The target is a DUF1934 domain-containing protein from a Halanaerobiaceae bacterium.

Target sequence: MKRKIALSIRNEQDFGQDNTDLLEYKTVAFLYKKNEQYYILYPDENYNGARTYIKIQPEEESIIIYRYEPELQQSFRSGRTTTGRLETPYGIFNLEIDTRSLEIDLDKGELVLRYRLYLEGKYICLNYLKISWDIL

Starting nanobody, numbered sequentially along the chain: QVQLVESGGGLVQSGDSLRLSCTASGRPVYTLLMGWYRQAPGKRRELVADIFVLDRTRYADSVKGRFTISRDNTKDTVYLQMNSLKPEDTAVYYCNAKDLFSSKEYWGKGTQVTVSS

The two are predicted to dock like this:
Amino acid sequence: MKRKIALSIRNEQDFGQDNTDLLEYKTVAFLYKKNEQYYILYPDENYNGARTYIKIQPEEESIIIYRYEPELQQSFRSGRTTTGRLETPYGIFNLEIDTRSLEIDLDKGELVLRYRLYLEGKYICLNYLKISWDIL
Amino acid sequence: QVQLVESGGGLVQSGDSLRLSCTASGRPVYTLLMGWYRQAPGKRRELVADIFVLDRTRYADSVKGRFTISRDNTKDTVYLQMNSLKPEDTAVYYCNAKDLFSSKEYWGKGTQVTVSS
Repeated sequence: MKRKIALSIRNEQDFGQDNTDLLEYKTVAFLYKKNEQYYILYPDENYNGARTYIKIQPEEESIIIYRYEPELQQSFRSGRTTTGRLETPYGIFNLEIDTRSLEIDLDKGELVLRYRLYLEGKYICLNYLKISWDIL
Repeated sequence: QVQLVESGGGLVQSGDSLRLSCTASGRPVYTLLMGWYRQAPGKRRELVADIFVLDRTRYADSVKGRFTISRDNTKDTVYLQMNSLKPEDTAVYYCNAKDLFSSKEYWGKGTQVTVSS
């Protein structure tokens, strides 16, 4: 099953000391259901429309966000620290993602994540990520 | 949120040395891809040097062996040591920072470097 959706992404990044950054955009995307898994395919407007997917595994309370090029892989599991990858022109860097909370509401079309991000073992920021969609 | 403040530009003679500094605020510099770009009159802005996590560095061919980029994480400052300066190095030098997770980019106001013969 494939559905056209209006996707909204809002990420607040907290670097401490009232230093915050906001990444926010809307795009047209496609929602698939395959083998009890859900996928959202979309262009990442924060990276010149790079092809990106969100894999949603509701029974595992797990989300993967993957951008194809330049590669970014972020895995999220409620209450766990997971690994990821970030491709740059200067090599691939390892990520660690400490998921503080993860809420999946497929009926509403909403994902809400709070997570700490580490790059090569160094703390980067706290992220408040909301992903929501409406069926078109 | 990231602000970049450059210092250290000026007028020098051929063969002299000069050190540029760029201090970042708003987040730790090790979370950013930090670099120096330059633009001479009538030319495109070009990368001079950059530094990213684990102190990996790159240099334009025209400055290799003469320029050195370095970072002091305790001062959130990136330096460009410019040795054996040539008139061809005359340009406005800009500090640049790139977010590693998005295409978000930050620029300083630039500092003039003029090398007389």

All structures and binding effects here are computed rather than measured, and may be mistaken.

Trial 1 compares R27S in CDR1 and D50S in CDR2 with the starting design, which serves as the reference. Predicted binding is worse. Serine 27 still rests against target F15, as the arginine does, and serine 50 keeps the aspartate's hydrogen bond to target Y90 while adding packing. These contacts do not explain the decline, and both edits are dropped.

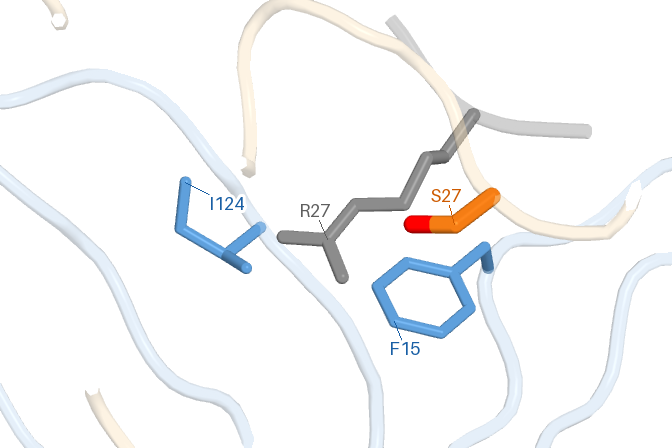
R27S near target F15 and I124, with the old side chain in gray, the new one in orange and target residues in blue. Throughout, dashed lines are the polar contacts of just the one model drawn; the text follows the consensus of the predictions, so the two can differ.

In trial 2 the binder takes R27S alone, and the complex is expected to form far less readily. Arginine's long side chain can lie against the ring of target F15, whereas serine here only grazes it. Lost reach is a plausible cause. The milder decline in trial 1 suggests that D50S partly compensates. R27 stays.

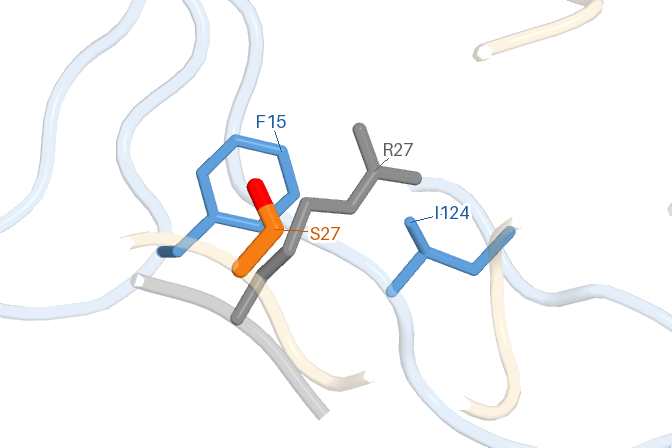
R27S beside target F15 and I124.

Trial 3 makes L33Y in CDR1. The predicted verdict is an equivalent binder. Leucine and tyrosine both pack against target Y90, so the ring and hydroxyl seem to add little. Elsewhere, binder K104 loses its salt bridge to target D21, and binder D99 no longer sits near that like charge. The reference is unchanged.

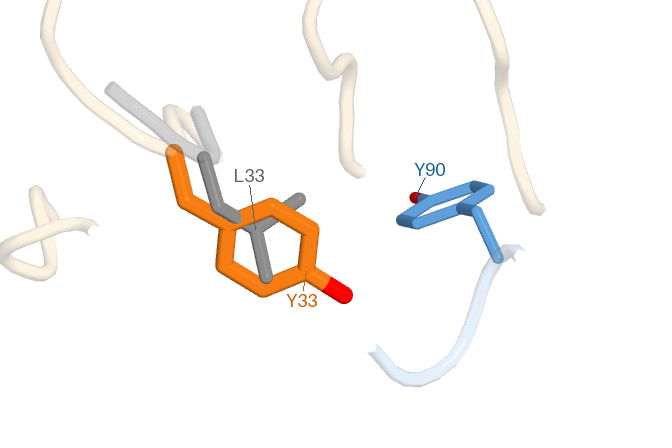
L33Y beside target Y90.

Trial 4 sets R56K, in CDR2, against the reference, and binding is predicted to be better. Arginine hydrogen-bonds to the backbone of target Y90. Lysine bonds to Y90 through its own backbone and packs against both Y90 and target F93, so its slimmer chain may suit this aromatic patch. Binder V53 also gains packing on target K122. This variant becomes the reference.

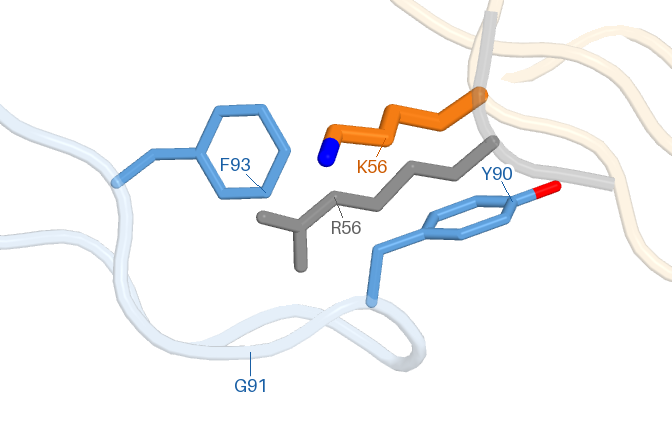
R56K with target Y90, G91 and F93.

With S103T in CDR3, trial 5 gives a complex expected to form about as readily. Serine touches target N46 and Y47 and hydrogen-bonds to the N46 backbone, while threonine keeps only the Y47 packing. That bond appears dispensable, and the edit is not kept.

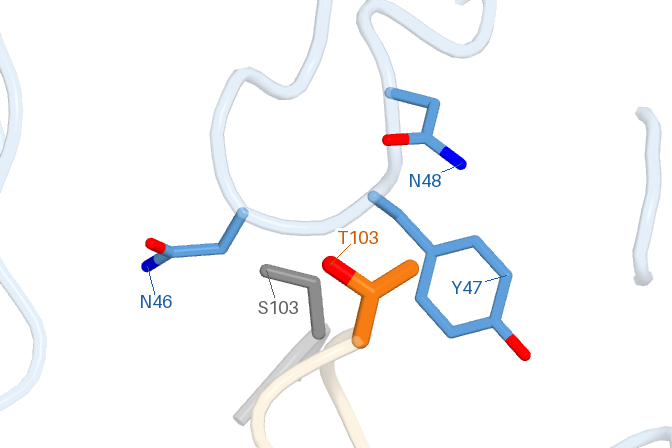
S103T against target N46, Y47 and N48.

Trial 6 combines R27S with F101W in CDR3. The computed verdict is a severely impaired binder. Serine 27 leaves target F15. Phenylalanine 101 nestles among target L72, L86, L95 and L117, but tryptophan retains only L72 and the backbone hydrogen bond to target R67, and the binder shifts position. The larger ring may not fit this leucine pocket, although R27S alone could account for the decline. Neither edit is kept.

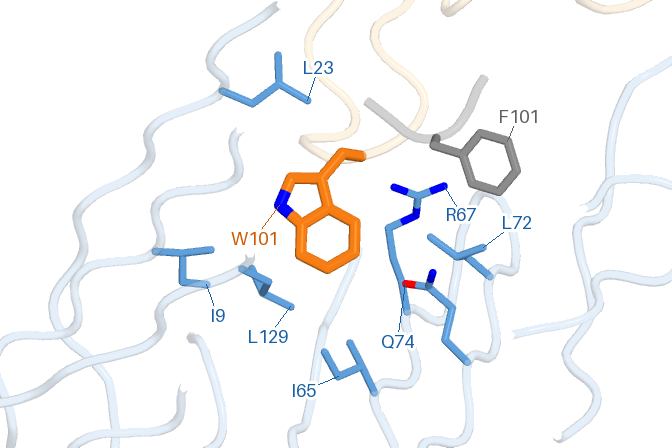
F101W among target residues including L23, I65, R67 and L72.

Trial 7 tests R58Y in CDR2, and modelled binding is worse than for the reference. Arginine spans target P89 and Y90, whereas tyrosine touches only Y90. Binder D50 and K56 also lose their backbone hydrogen bonds to Y90. In this setting, the ring may disturb how CDR2 sits on that loop. R58 stays.

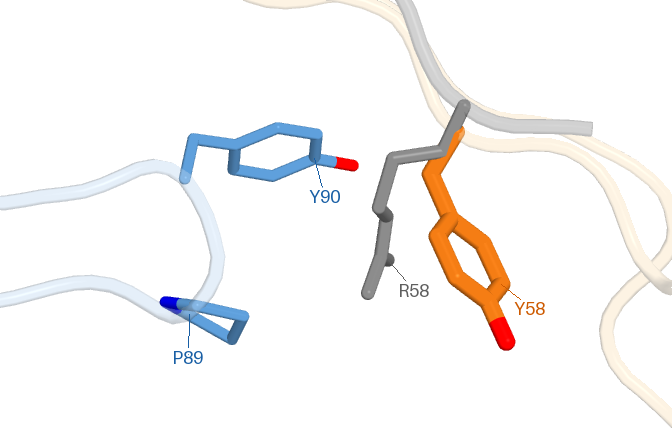
R58Y beside target P89 and Y90.

If the binder takes R58N and the CDR3 edit D99G, as in trial 8, the complex is expected to form far less readily. Asparagine keeps target Y90 but loses P89. Aspartate 99 only brushes target Q13, and glycine makes no lasting contact. The binder moves, and its P28 comes off target F15. Glycine may loosen CDR3, but this trial cannot separate the edits, and both are dropped.

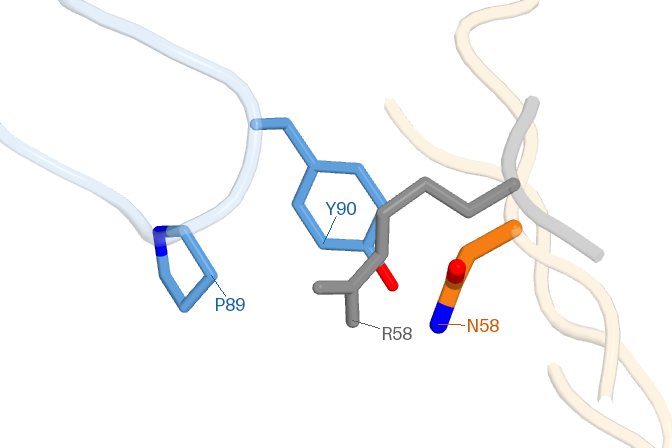
R58N beside target P89 and Y90.

Trial 9 pairs R27T with S103H. The predicted verdict is a much weaker binder. Threonine 27 trades packing on target F15 for a hydrogen bond to target D21, while binder K104 loses its D21 salt bridge. Histidine 103 gives up target N46, keeps Y47, and reaches N48 and P70. Shortening residue 27 again looks costly, though the histidine may share the blame. The reference stands.

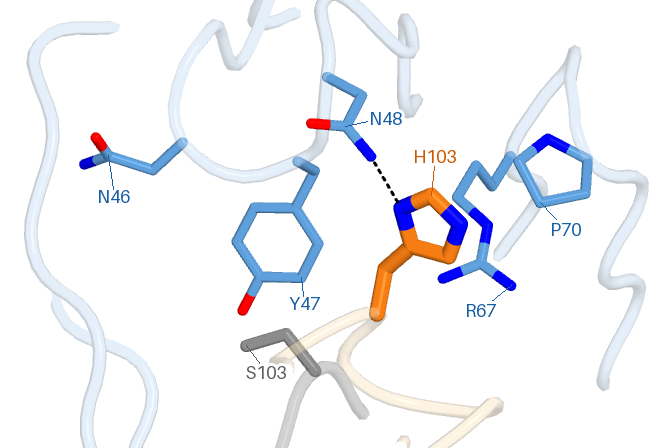
S103H with target N46, Y47, N48, R67 and P70.

Trial 10 compares Y30G in CDR1 and L100I in CDR3 with the reference, and predicted binding is equivalent. Tyrosine 30 packs on target K122 and hydrogen-bonds to the backbone of target Y123, whereas glycine bonds to K122 through its own backbone. Residue 100 moves from target T88 to L86. Either the tyrosine matters little or new contacts, including a salt bridge from binder R27 to target D21, offset its loss. Neither edit is kept.

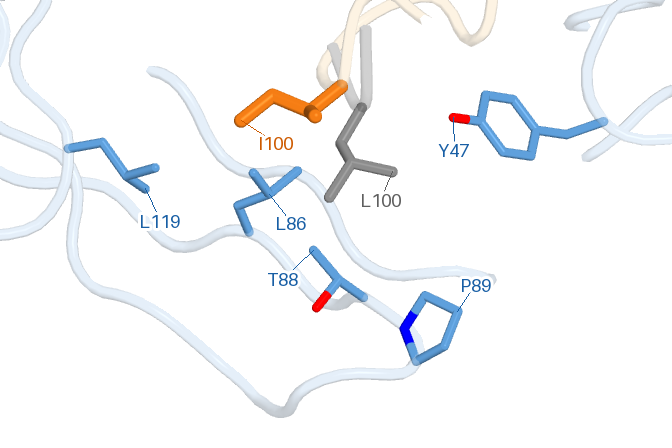
L100I near target L86, T88 and L119.

Given R58N and S103T in trial 11, the binder is expected to form its complex less readily. Asparagine again holds target Y90 without reaching P89, while threonine keeps the Y47 packing and, this time, the hydrogen bond to the target's N46 backbone. Since S103T alone is neutral, R58N is the likelier cause. The steeper fall in trial 8 then suggests that D99G has its own cost. The reference stands.

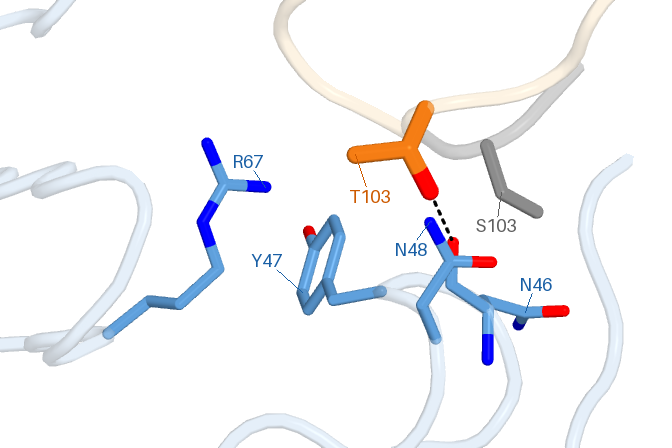
S103T with target N46, Y47, N48 and R67.

Trial 12 makes T31R in CDR1 together with R58I. The computed verdict is a greatly impaired binder. Arginine 31 keeps threonine's packing on target I124 and adds F15, and isoleucine 58 preserves contact with both target P89 and Y90. These contacts do not explain the result, though CDR2 loses some of its hold on target T88, Y90 and K122. Both edits are dropped.

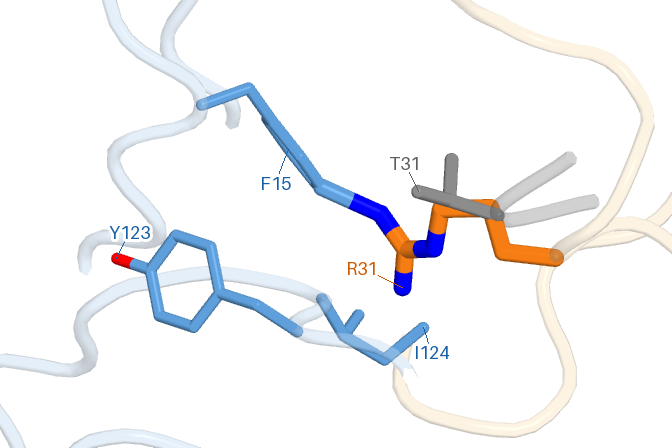
T31R near target F15, Y123 and I124.

Trial 13 weighs F52V in CDR2 and L100Y against the reference, and binding is predicted to be better. Phenylalanine 52 covers target T88, Y90, F93 and L119, while valine keeps only Y90 and F93. Residue 100 leaves T88, and its new ring packs on target L86 and L119. Shrinking one side chain may make room for the other on this hydrophobic surface, but neither is tested alone. Both enter the new reference.

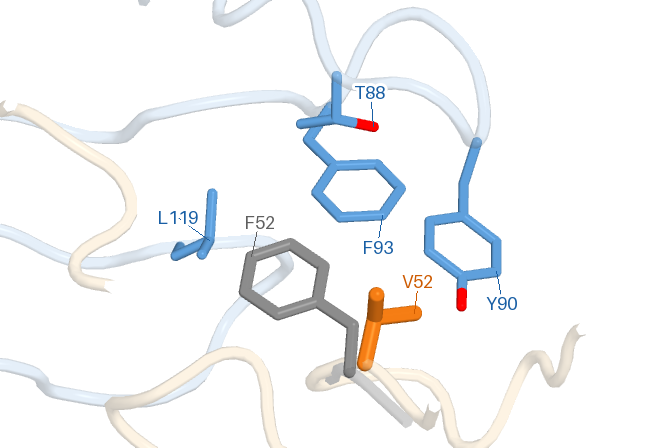
F52V with target T88, Y90, F93 and L119.

With V53R and T57N, both in CDR2, trial 14 gives a complex expected to form far less readily. Valine 53 packs on target F93, L119 and K122. Arginine keeps only F93 of these, adding a salt bridge to target E120 and a hydrogen bond to the I92 backbone. Residue 57 loses its faint touch on target Y90. The polar gains probably fail to repay the lost packing, though T57N may contribute. The reference stands.

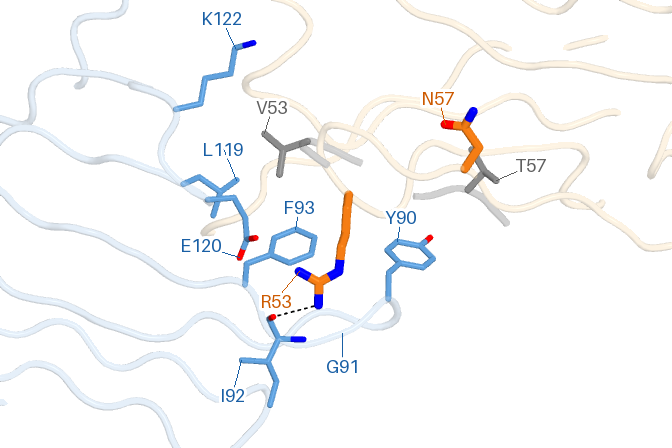
V53R and T57N near target Y90, I92, F93, L119, E120 and K122.

Trial 15 combines R58Y with S103A. The predicted verdict is an improved binder. In this reference, arginine 58 packs only on target Y90, so tyrosine has no P89 contact to forfeit, unlike in trial 7. Alanine 103 sheds serine's side-chain hydrogen bonds but keeps the backbone-to-backbone bond with target N46 and the packing on Y47. No new contact explains the gain, which could come from either edit or from their fit with F52V and L100Y. Both are carried forward.

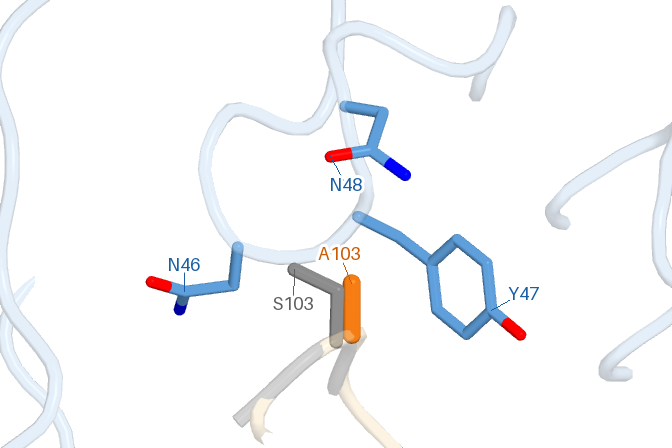
S103A against target N46, Y47 and N48.

The best design overall carries F52V, R56K, R58Y, L100Y and S103A. It is predicted to bind far better than the start, with a confidently modelled interface.

Final sequence: QVQLVESGGGLVQSGDSLRLSCTASGRPVYTLLMGWYRQAPGKRRELVADIVVLDKTYYADSVKGRFTISRDNTKDTVYLQMNSLKPEDTAVYYCNAKDYFSAKEYWGKGTQVTVSS

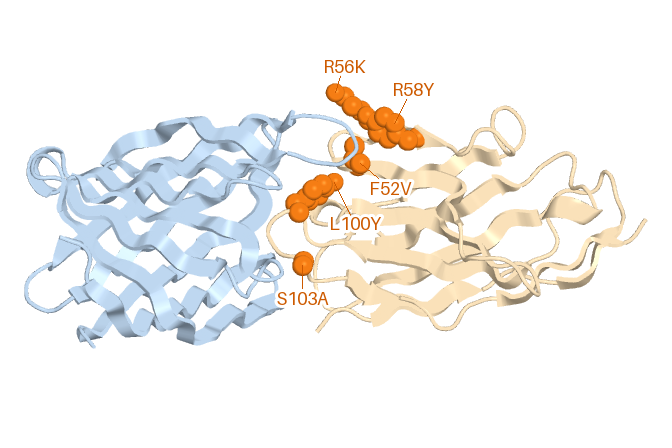
The final complex, with the target in pale blue, the binder in pale orange and side chains that differ from the start as orange spheres.

The predictions favor a binder that covers this target's hydrophobic surface with well-matched side chains. Binder F101 fills the pocket of target L72, L86, L95 and L117 while its backbone bonds to R67, and tryptophan fits there less fully. Compact V52 and V53 in the binder, together with aromatic Y100, cover target F93 and L119. Around target Y90, the favored binder residues are D50 for hydrogen bonding and Y58 for packing, although Y58 is favored only alongside the other edits. Lysine is preferred over arginine at binder position 56, even though its direct contacts fade in the final model.

At the edges, the predictions favor long R27 on target F15, small A103 against target N46 and Y47, and K104 retained opposite target D21. They most clearly disfavor shortening binder residue 27. Asparagine at 58, glycine at 99, arginine at 31 or 53, and histidine at 103 also warrant caution, though each is tested only in a pair. Added hydrogen bonds or salt bridges do not reliably improve predicted binding, and an edit disfavored in one setting can still belong in another.